Our target is carbon monoxide dehydrogenase from Priestia.

Here is its sequence: MKGEGTIDLHTTRERAFKMLLDPNVLKECMIGCKRFEKVEEGIYKANISLGFLPVKGDYDITIKLTDLKEPEQYKMKMSGKGGPGEIKMLNHIYLDEKGNTTVLSYTYEAEIHGKVTKAGKPVLKKVAGFIVKDFFKRFEKEIKRSKV

And here is the 64-residue minibinder we start from: SEEEEISRQQDDTYREGNRVNDKKNAKAAAMRAAGYSEAEVKRGTAGYARRLAELDAKFFRLMQ

The two are predicted to dock like this:
């Protein structure tokens, strides 16, 4: 399943890019995140516990960043394994500076397997959209909070 | 419009679910750090689990 979106950030591309790679920022942006750590350059591990939504359950997440072109773009591969099933996602993130703001554009492509697929593809597509949109809304809040 | 109201309710329900989920996880972590058993942690977070089930049902309904 695929999706896309944009969000306007009141900051520079350089600052936004650095914050997107910061494990402390990412921890605050991920739904149900209990633990988030950088284990190697461009490789992160996280533990997610989610008690609602059709995808609820506990997941072990591995995140791998690739094709970094700072401060403009990068790709993020996510793989999650838990009791409800497996989730794989490829994200492509773009930053474009417009005056005093940065426009963040993202695309994602997700594969979902296991018991969680019983919710049906249309429901899972909507849930993925909410989760990804929420990630970037939380990121916008992090941008605003640390400028103070 | 009706579409804007439904979208607002979906967002509100999602955000409330996120908030309750974070509180449940935080309480569970604090109880485990204090040496409580998993059975005790489950009892101590049961109120949050019930709220999450209610929000889950509401969220599903709004998706229809």
């Amino acid at each position: 399943m695929k999706g896309e979106g944009t969000i306007d950030l009141h900051t520079t591309r350089e600052r936004a890019f650095k914050m997107l790679l910061d494990p402390n920022v990412l921890k605050e942006c991920m739904i149900g995140c209990k633990r988030f750590e950088k284990v190697e350059e461009g490789i992160y591990k996280a533990n997610i516990s989610l008690g609602f939504l059709p995808v609820k359950g506990d997941y072990d997440i591995t995140i791998k960043l690739t094709d970094l072109k700072e401060p403009e773009q990068y790709k993020m591969k996510m793989s999650g394994k838990g009791g409800p099933g497996e989730i794989k996602m490829l994200n492509h993130i773009y930053l474009d500076e417009k005056g005093n703001t940065t426009v963040l554009s993202y695309t994602y492509e997700a594969e979902i397997h296991g018991k969680v697929t019983k919710a049906g593809k249309p429901v899972l597509k909507k849930v993925a959209g909410f989760i990804v949109k929420d990630f970037f809304k939380r990121f916008e809040k992090e941008i605003k909070r640390s400028k103070v | 419009s009706e579409e804007e109201e439904i979208s607002r309710q979906q967002d509100d329900t999602y955000r409330e679910g996120n908030r309750v989920n974070d509180k449940k996880n935080a309480k569970a972590a604090a109880m485990r750090a204090a040496g409580y058993s998993e059975a005790e942690v489950k009892r101590g977070t049961a109120g949050y689990a019930r709220r999450l089930a209610e929000l889950d049902a509401k969220f599903f309904r709004l998706m229809q």

Every structure and binding effect you will see is a prediction; none comes from a measurement.

We begin with Asn21→Ser, in the binder's first helix, a variant predicted to bind less tightly than its parent, the best design so far. Asn21 hydrogen-bonds to the backbone of target Ser49 and Gly51 and rests against Leu50 and Phe52. The serine candidate has no reliable placement, so we can only infer that the shorter side chain falls short of that backbone. We keep asparagine.

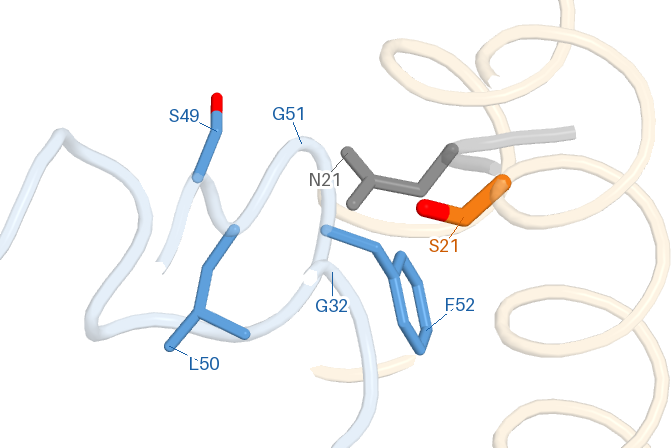
Asn21→Ser, with the old side chain in gray, the new one in orange, and target residues including Ser49, Gly51 and Phe52 in blue. Only one of the repeated predictions is pictured each time, with dashes for its possible hydrogen bonds; the text follows the consensus of the predictions, so the two can differ.

The binder bearing Met63→Ala, near the end of the second helix, is expected to engage the target less tightly than the parent does. Methionine lies against target Lys126, which alanine hardly reaches. Binder Phe59 picks up target Val127, but that apparently cannot replace the long side chain, and methionine stays.

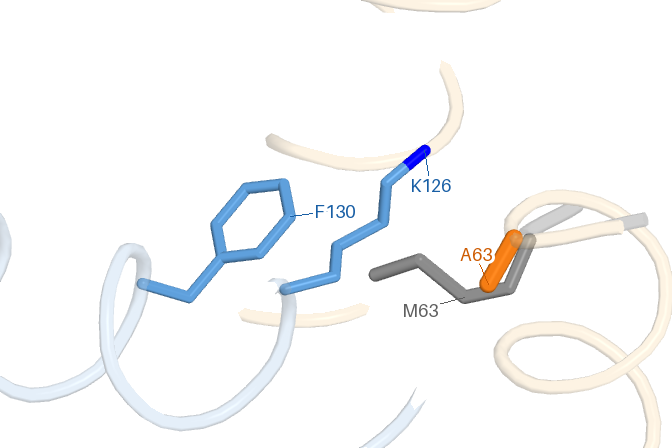
Met63→Ala beside target Lys126 and Phe130.

With Leu52→Pro, affinity will probably fall sharply. The binder's Leu52 sits in the second helix, against target Gly51 and Phe52. We get no trustworthy structure for this candidate, but proline lacks the backbone hydrogen that a helix relies on, so it may distort the helix as well as remove the packing. We leave it behind.

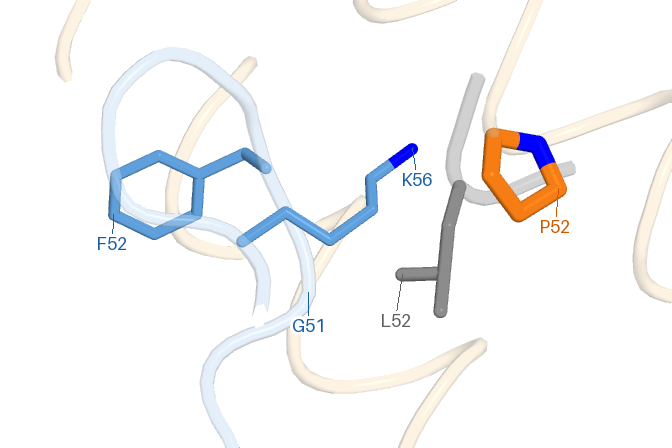
Leu52→Pro with target Gly51, Phe52 and Lys56.

When Asp56→Val is introduced, also in the second helix, the modelled complex is much weaker. The binder's aspartate touches target Phe52 and Leu53, hydrogen-bonds to the Leu53 backbone and forms a salt bridge with the target's Lys56. Valine's side chain can make neither polar interaction. That is the likely cost, although the candidate's position is uncertain, and the parent stands.

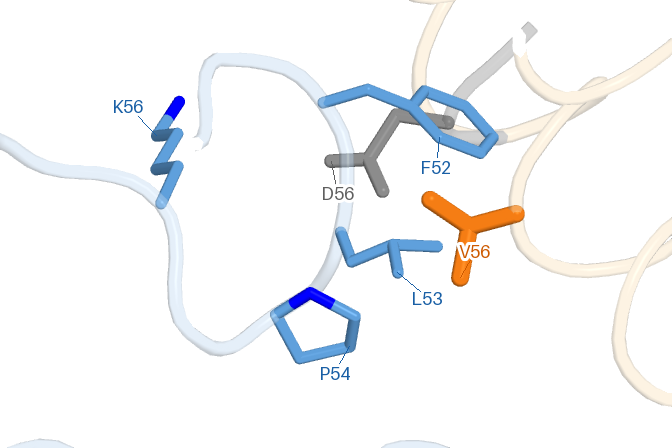
Asp56→Val near target Phe52, Leu53, Pro54 and Lys56.

Back on the first helix, the Asn18→Gln variant is predicted to bind more tightly than the parent. Asparagine touches target Ile31 and hydrogen-bonds to Asp134. Glutamine, one carbon longer, keeps Ile31, adds packing against Leu50 and Phe52, and bonds instead to the backbone of Ser49 and Gly51. Its extra reach seems to suit this stretch of target backbone.

The whole binder shifts, too. Its Ser7 and Gln10 meet target Lys126, while Gln10 leaves target Phe130 and binder Tyr14 leaves target Ile31 and Leu53, so the benefit may not be purely local. This candidate becomes the parent.

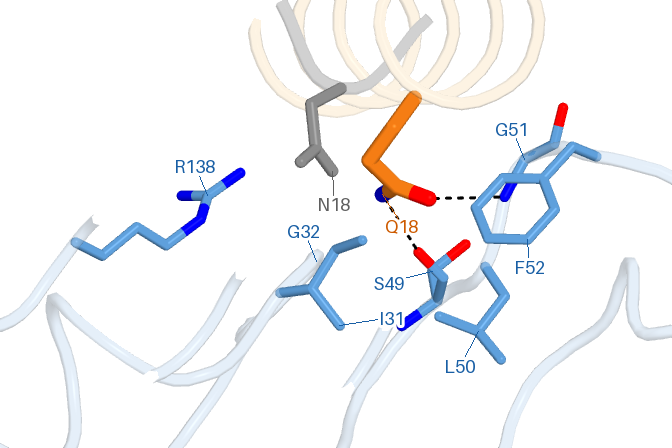
Asn18→Gln among target residues including Ile31, Ser49, Leu50, Gly51 and Phe52.

The binder bearing Gly17→Ser, right next door, is computed to engage the target far more tightly than the parent. The local contacts hardly explain it: glycine grazes target Gly51, and serine only grazes Gly51 and Phe52. Elsewhere, binder Gln10 gains a hydrogen bond to target Lys126, and binder Arg15 settles against target Lys137. Perhaps serine steadies the helix better than flexible glycine while staying small enough to fit. We carry it forward with Gln18.

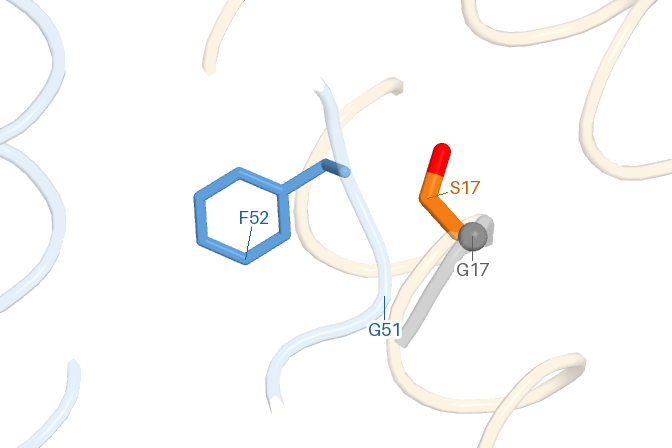
Gly17→Ser opposite target Gly51 and Phe52.

If we make Tyr14→Gly, we expect affinity to drop steeply. In the parent, this first-helix tyrosine lies against target Phe52, Val127 and Phe130 and hydrogen-bonds to the Leu53 backbone. Glycine scarcely brushes the two phenylalanines, and binder Arg15 loses its salt bridge to target Asp134. The second helix gains some contacts, but they presumably cannot make up for a ring covering this hydrophobic patch. Tyrosine stays.

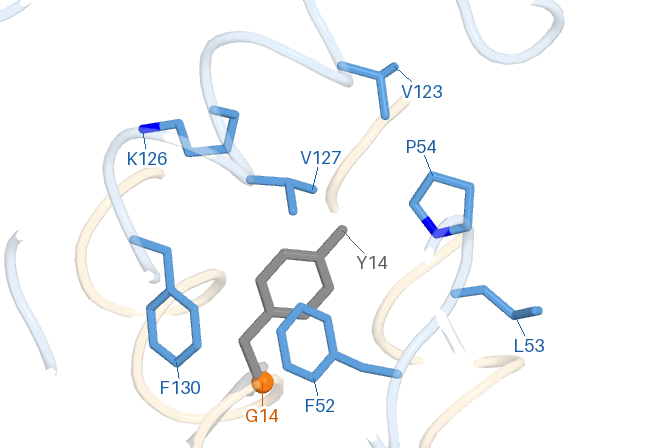
Tyr14→Gly with target residues including Phe52, Leu53, Val127 and Phe130.

When Gln10→Asp goes into the first helix, the predicted complex is far weaker. Glutamine both leans on target Lys126 and hydrogen-bonds to it. Aspartate makes a salt bridge there, which sounds attractive, but binder Ser7 loses its hydrogen bonds to that lysine and binder Asp11 loses its own bridge to it. The new charge seems to compete with its neighbours, so we retain glutamine.

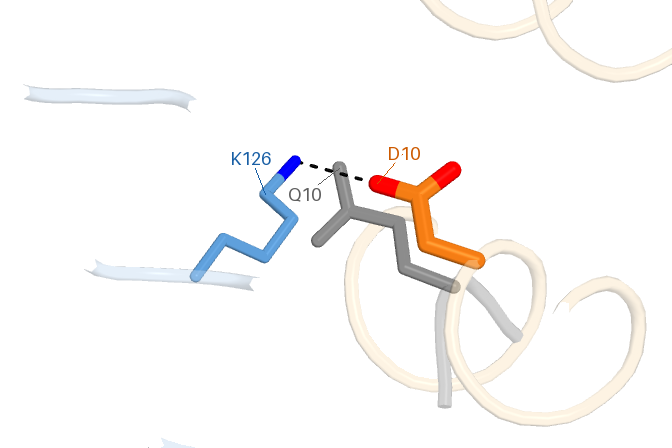
Gln10→Asp next to target Lys126.

The Asp56→Thr variant is predicted to bind much less tightly than the parent. Threonine sits against target Leu53 and Pro54, but the bond to the Leu53 backbone and the bridge to target Lys56 are gone, and binder Phe60 comes away from Leu53. A hydroxyl appears to be a poor substitute for the carboxylate, which we keep.

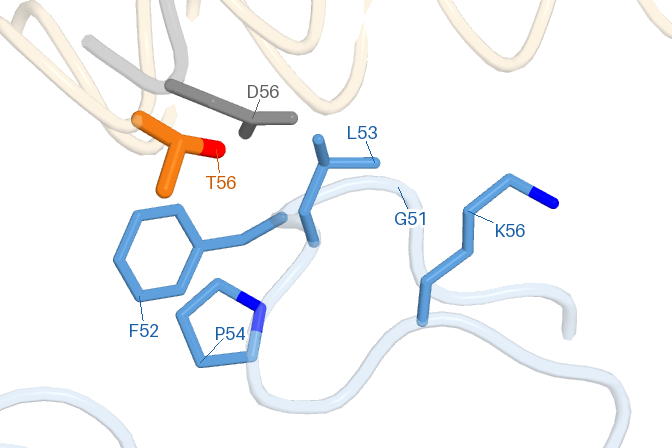
Asp56→Thr alongside target residues including Leu53, Pro54 and Lys56.

The binder bearing Gln18→Trp is expected to hold the target far less tightly than the parent does. Glutamine fits against target Ile31 and Leu50 while bonding to the backbone of Ser49 and Gly51. Tryptophan yields no dependable arrangement; plausibly its rigid rings are too bulky and cannot reproduce those bonds. Glutamine remains.

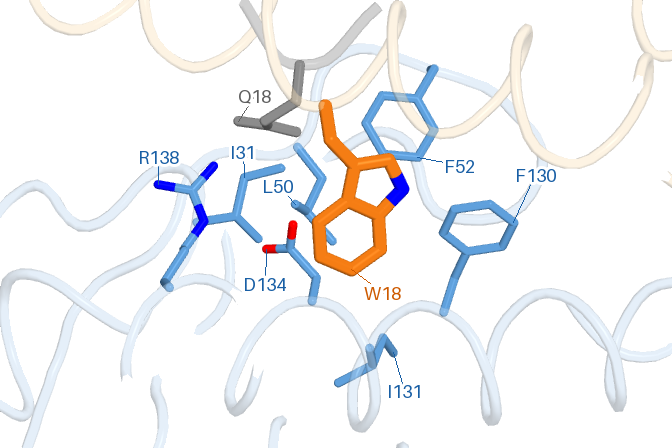
Gln18→Trp amid target residues including Ile31, Leu50, Phe52 and Asp134.

With Phe60→Tyr, in the second helix, affinity will probably stay about where it is. Phenylalanine contacts target Leu53 and Val123, while tyrosine keeps only Leu53. Either ring seems to serve at this spot, and with no clear gain from the hydroxyl, the parent is unchanged.

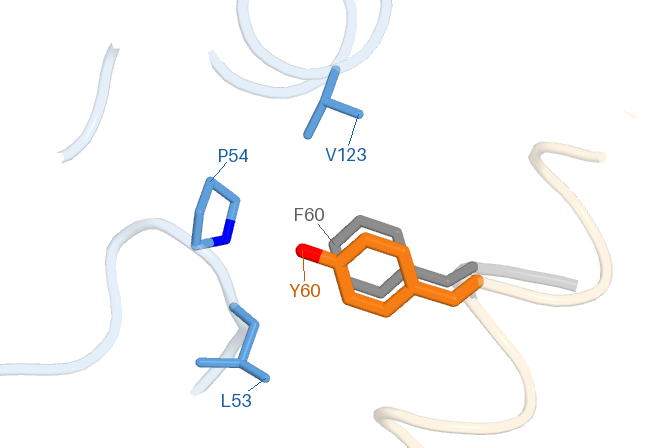
Phe60→Tyr by target Leu53, Pro54 and Val123.

When Ser7→Asp is introduced early in the first helix, the modelled complex is about as tight as before. Serine hydrogen-bonds to target Lys126 through both its backbone and its side chain. Aspartate keeps the backbone bond and makes salt bridges to target Lys126 and Lys133. The cost of pulling charges away from water may cancel their attraction. We stay with serine.

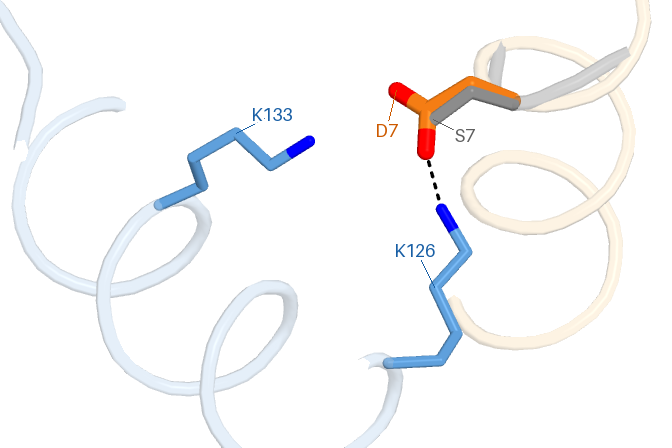
Ser7→Asp with target Lys126 and Lys133.

The Gln18→Ile variant is computed to bind far less tightly than the parent. Isoleucine touches target Ile31, Phe52 and Asp134, but has no amide to bond with the backbone of Ser49 and Gly51. Other contacts rearrange: binder Asp22 gains a salt bridge to target Arg138, for example, while binder Asp11 loses its bridge to target Lys133. Taken with asparagine and tryptophan, this suggests that the position needs both reach and an amide, so we keep glutamine.

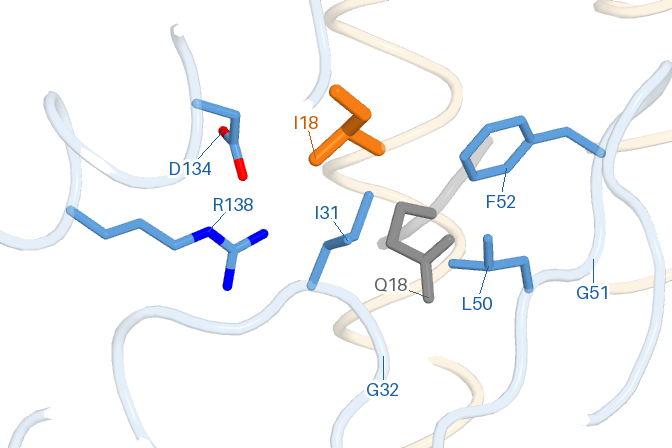
Gln18→Ile near target residues including Ile31, Gly51, Phe52 and Asp134.

The binder bearing Ser17→Phe is predicted to engage the target much more weakly than the parent. Serine only skims target Gly51 and Phe52, and the phenylalanine candidate cannot be placed with confidence. A light contact need not mean spare room: a large ring may collide with that loop. Serine is retained.

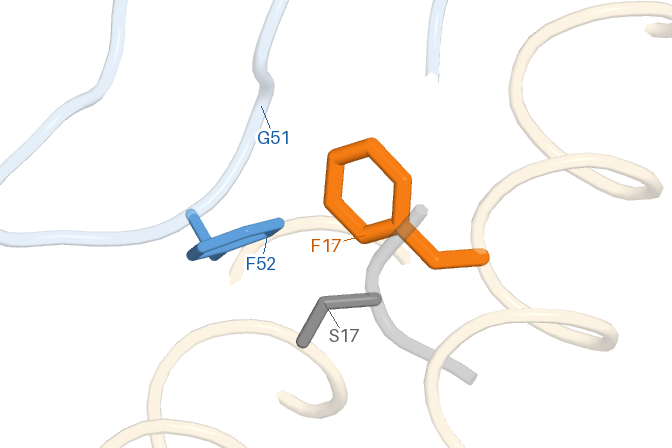
Ser17→Phe facing target Gly51 and Phe52.

In the case of Asp56→Leu, affinity is expected to decrease greatly. Leucine's side chain offers nothing polar to the target's Leu53 backbone or Lys56, and no convincing structure emerges. Valine, threonine and leucine all lack the carboxylate, which points to that group as the thing that matters. Aspartate stays.

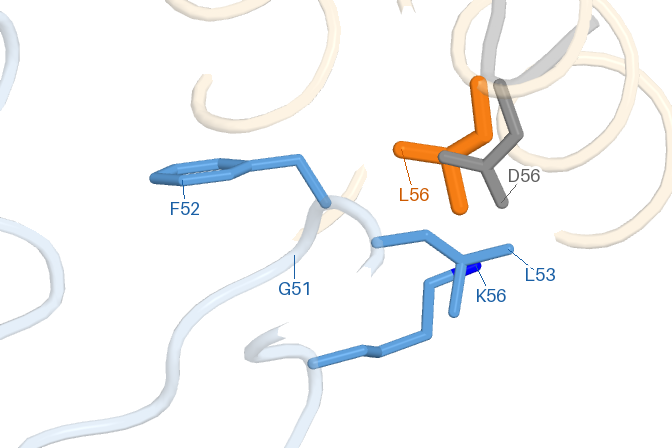
Asp56→Leu, with the variant laid onto the earlier design's pose, beside target Gly51, Phe52, Leu53 and Lys56.

When Asp11→Asn is made in the first helix, the computed complex is much weaker. Aspartate bridges target Lys126 and Lys133 and rests on Phe130. Asparagine, nearly the same shape, keeps Phe130 but trades the bridges for a hydrogen bond to Lys126. Binder Gln10, Tyr14 and Arg15 lose polar contacts as well. The charge seems to hold this stretch of helix in position, and we keep it.

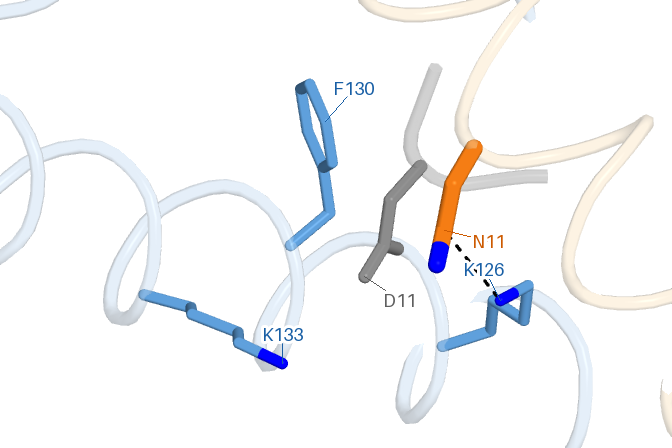
Asp11→Asn with target Lys126, Phe130 and Lys133.

The Phe59→Gln variant is predicted to bind far less tightly than the parent. This second-helix phenylalanine lies against target Lys126, whereas glutamine meets target Phe130, with the binder sitting in a different pose. The ring may help seat the helix, though such a rearrangement makes it hard to blame any one contact. Phenylalanine remains.

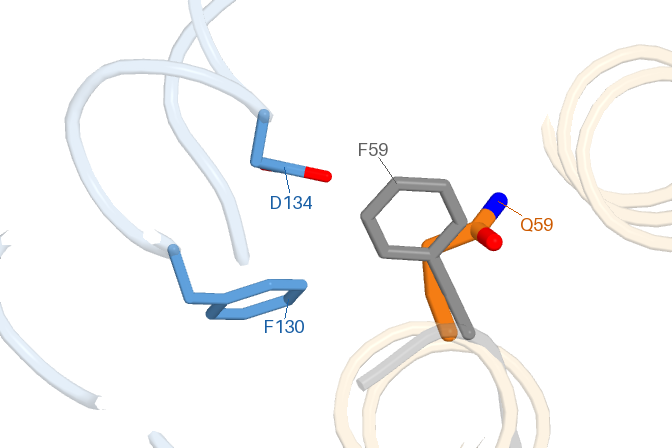
Phe59→Gln, with the old binder laid onto the new pose, near target Phe130 and Asp134.

The binder bearing Asp11→Phe is expected to engage the target much less tightly than the parent does. The ring spreads over target Phe130, Lys133, Asp134 and Lys137, but the aspartate's salt bridges vanish, and binder Ser7 and Gln10 lose contacts with target Lys126. As with asparagine, the missing charge is the likely cause, and we set this swap aside.

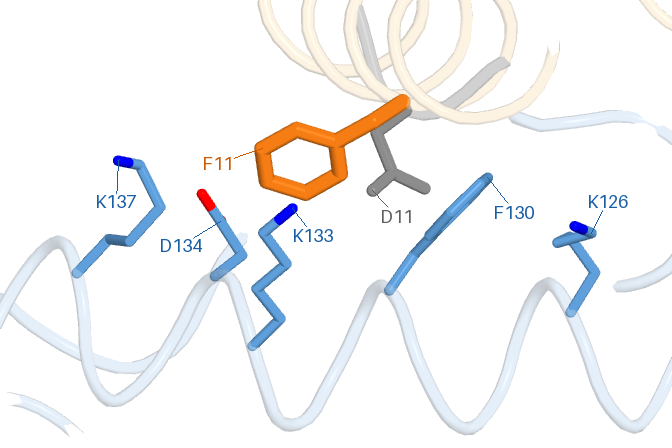
Asp11→Phe among target Lys126, Phe130, Lys133, Asp134 and Lys137.

So our best design carries Gly17→Ser + Asn18→Gln. Its interface is modelled with confidence, and it is predicted to bind far more tightly than the starting design.

Here is its sequence: SEEEEISRQQDDTYRESQRVNDKKNAKAAAMRAAGYSEAEVKRGTAGYARRLAELDAKFFRLMQ

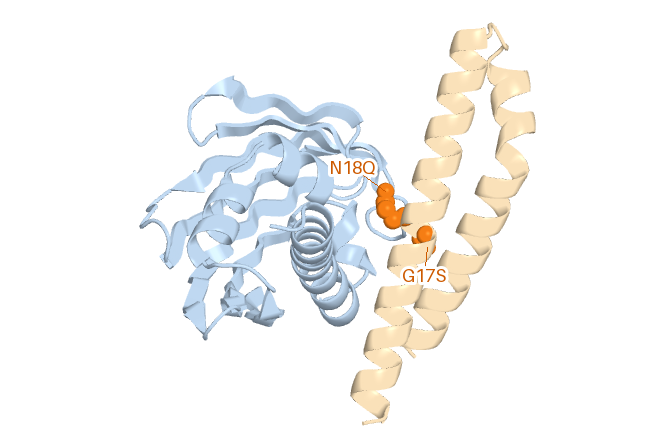
The whole final complex, with the target pale blue, the binder pale orange, and the changed side chains, Ser17 and Gln18, as orange spheres.

What does this target want from a binder? Along its Ser49 to Gly51 backbone, the predictions favor amides of suitable reach: glutamine at binder position 18 and asparagine at 21, with a small serine at 17. They favor carboxylates at binder position 11, facing target Lys126 and Lys133, and at 56, facing the target's Leu53 backbone and Lys56, while position 10 does better as neutral glutamine. For packing, they favor the binder's Tyr14 against target Phe52, Val127 and Phe130, supported by the binder's aromatic Phe59 and long, nonpolar Met63. Binder position 7 accepts serine or aspartate, and 60 accepts phenylalanine or tyrosine.

On the binder, the predictions argue against bulky rings at 17 or 18, isoleucine at 18, proline in place of Leu52, aspartate at 10, shrinking the packing side chains, and giving up the charge at 11 or 56, even in exchange for more hydrophobic contact.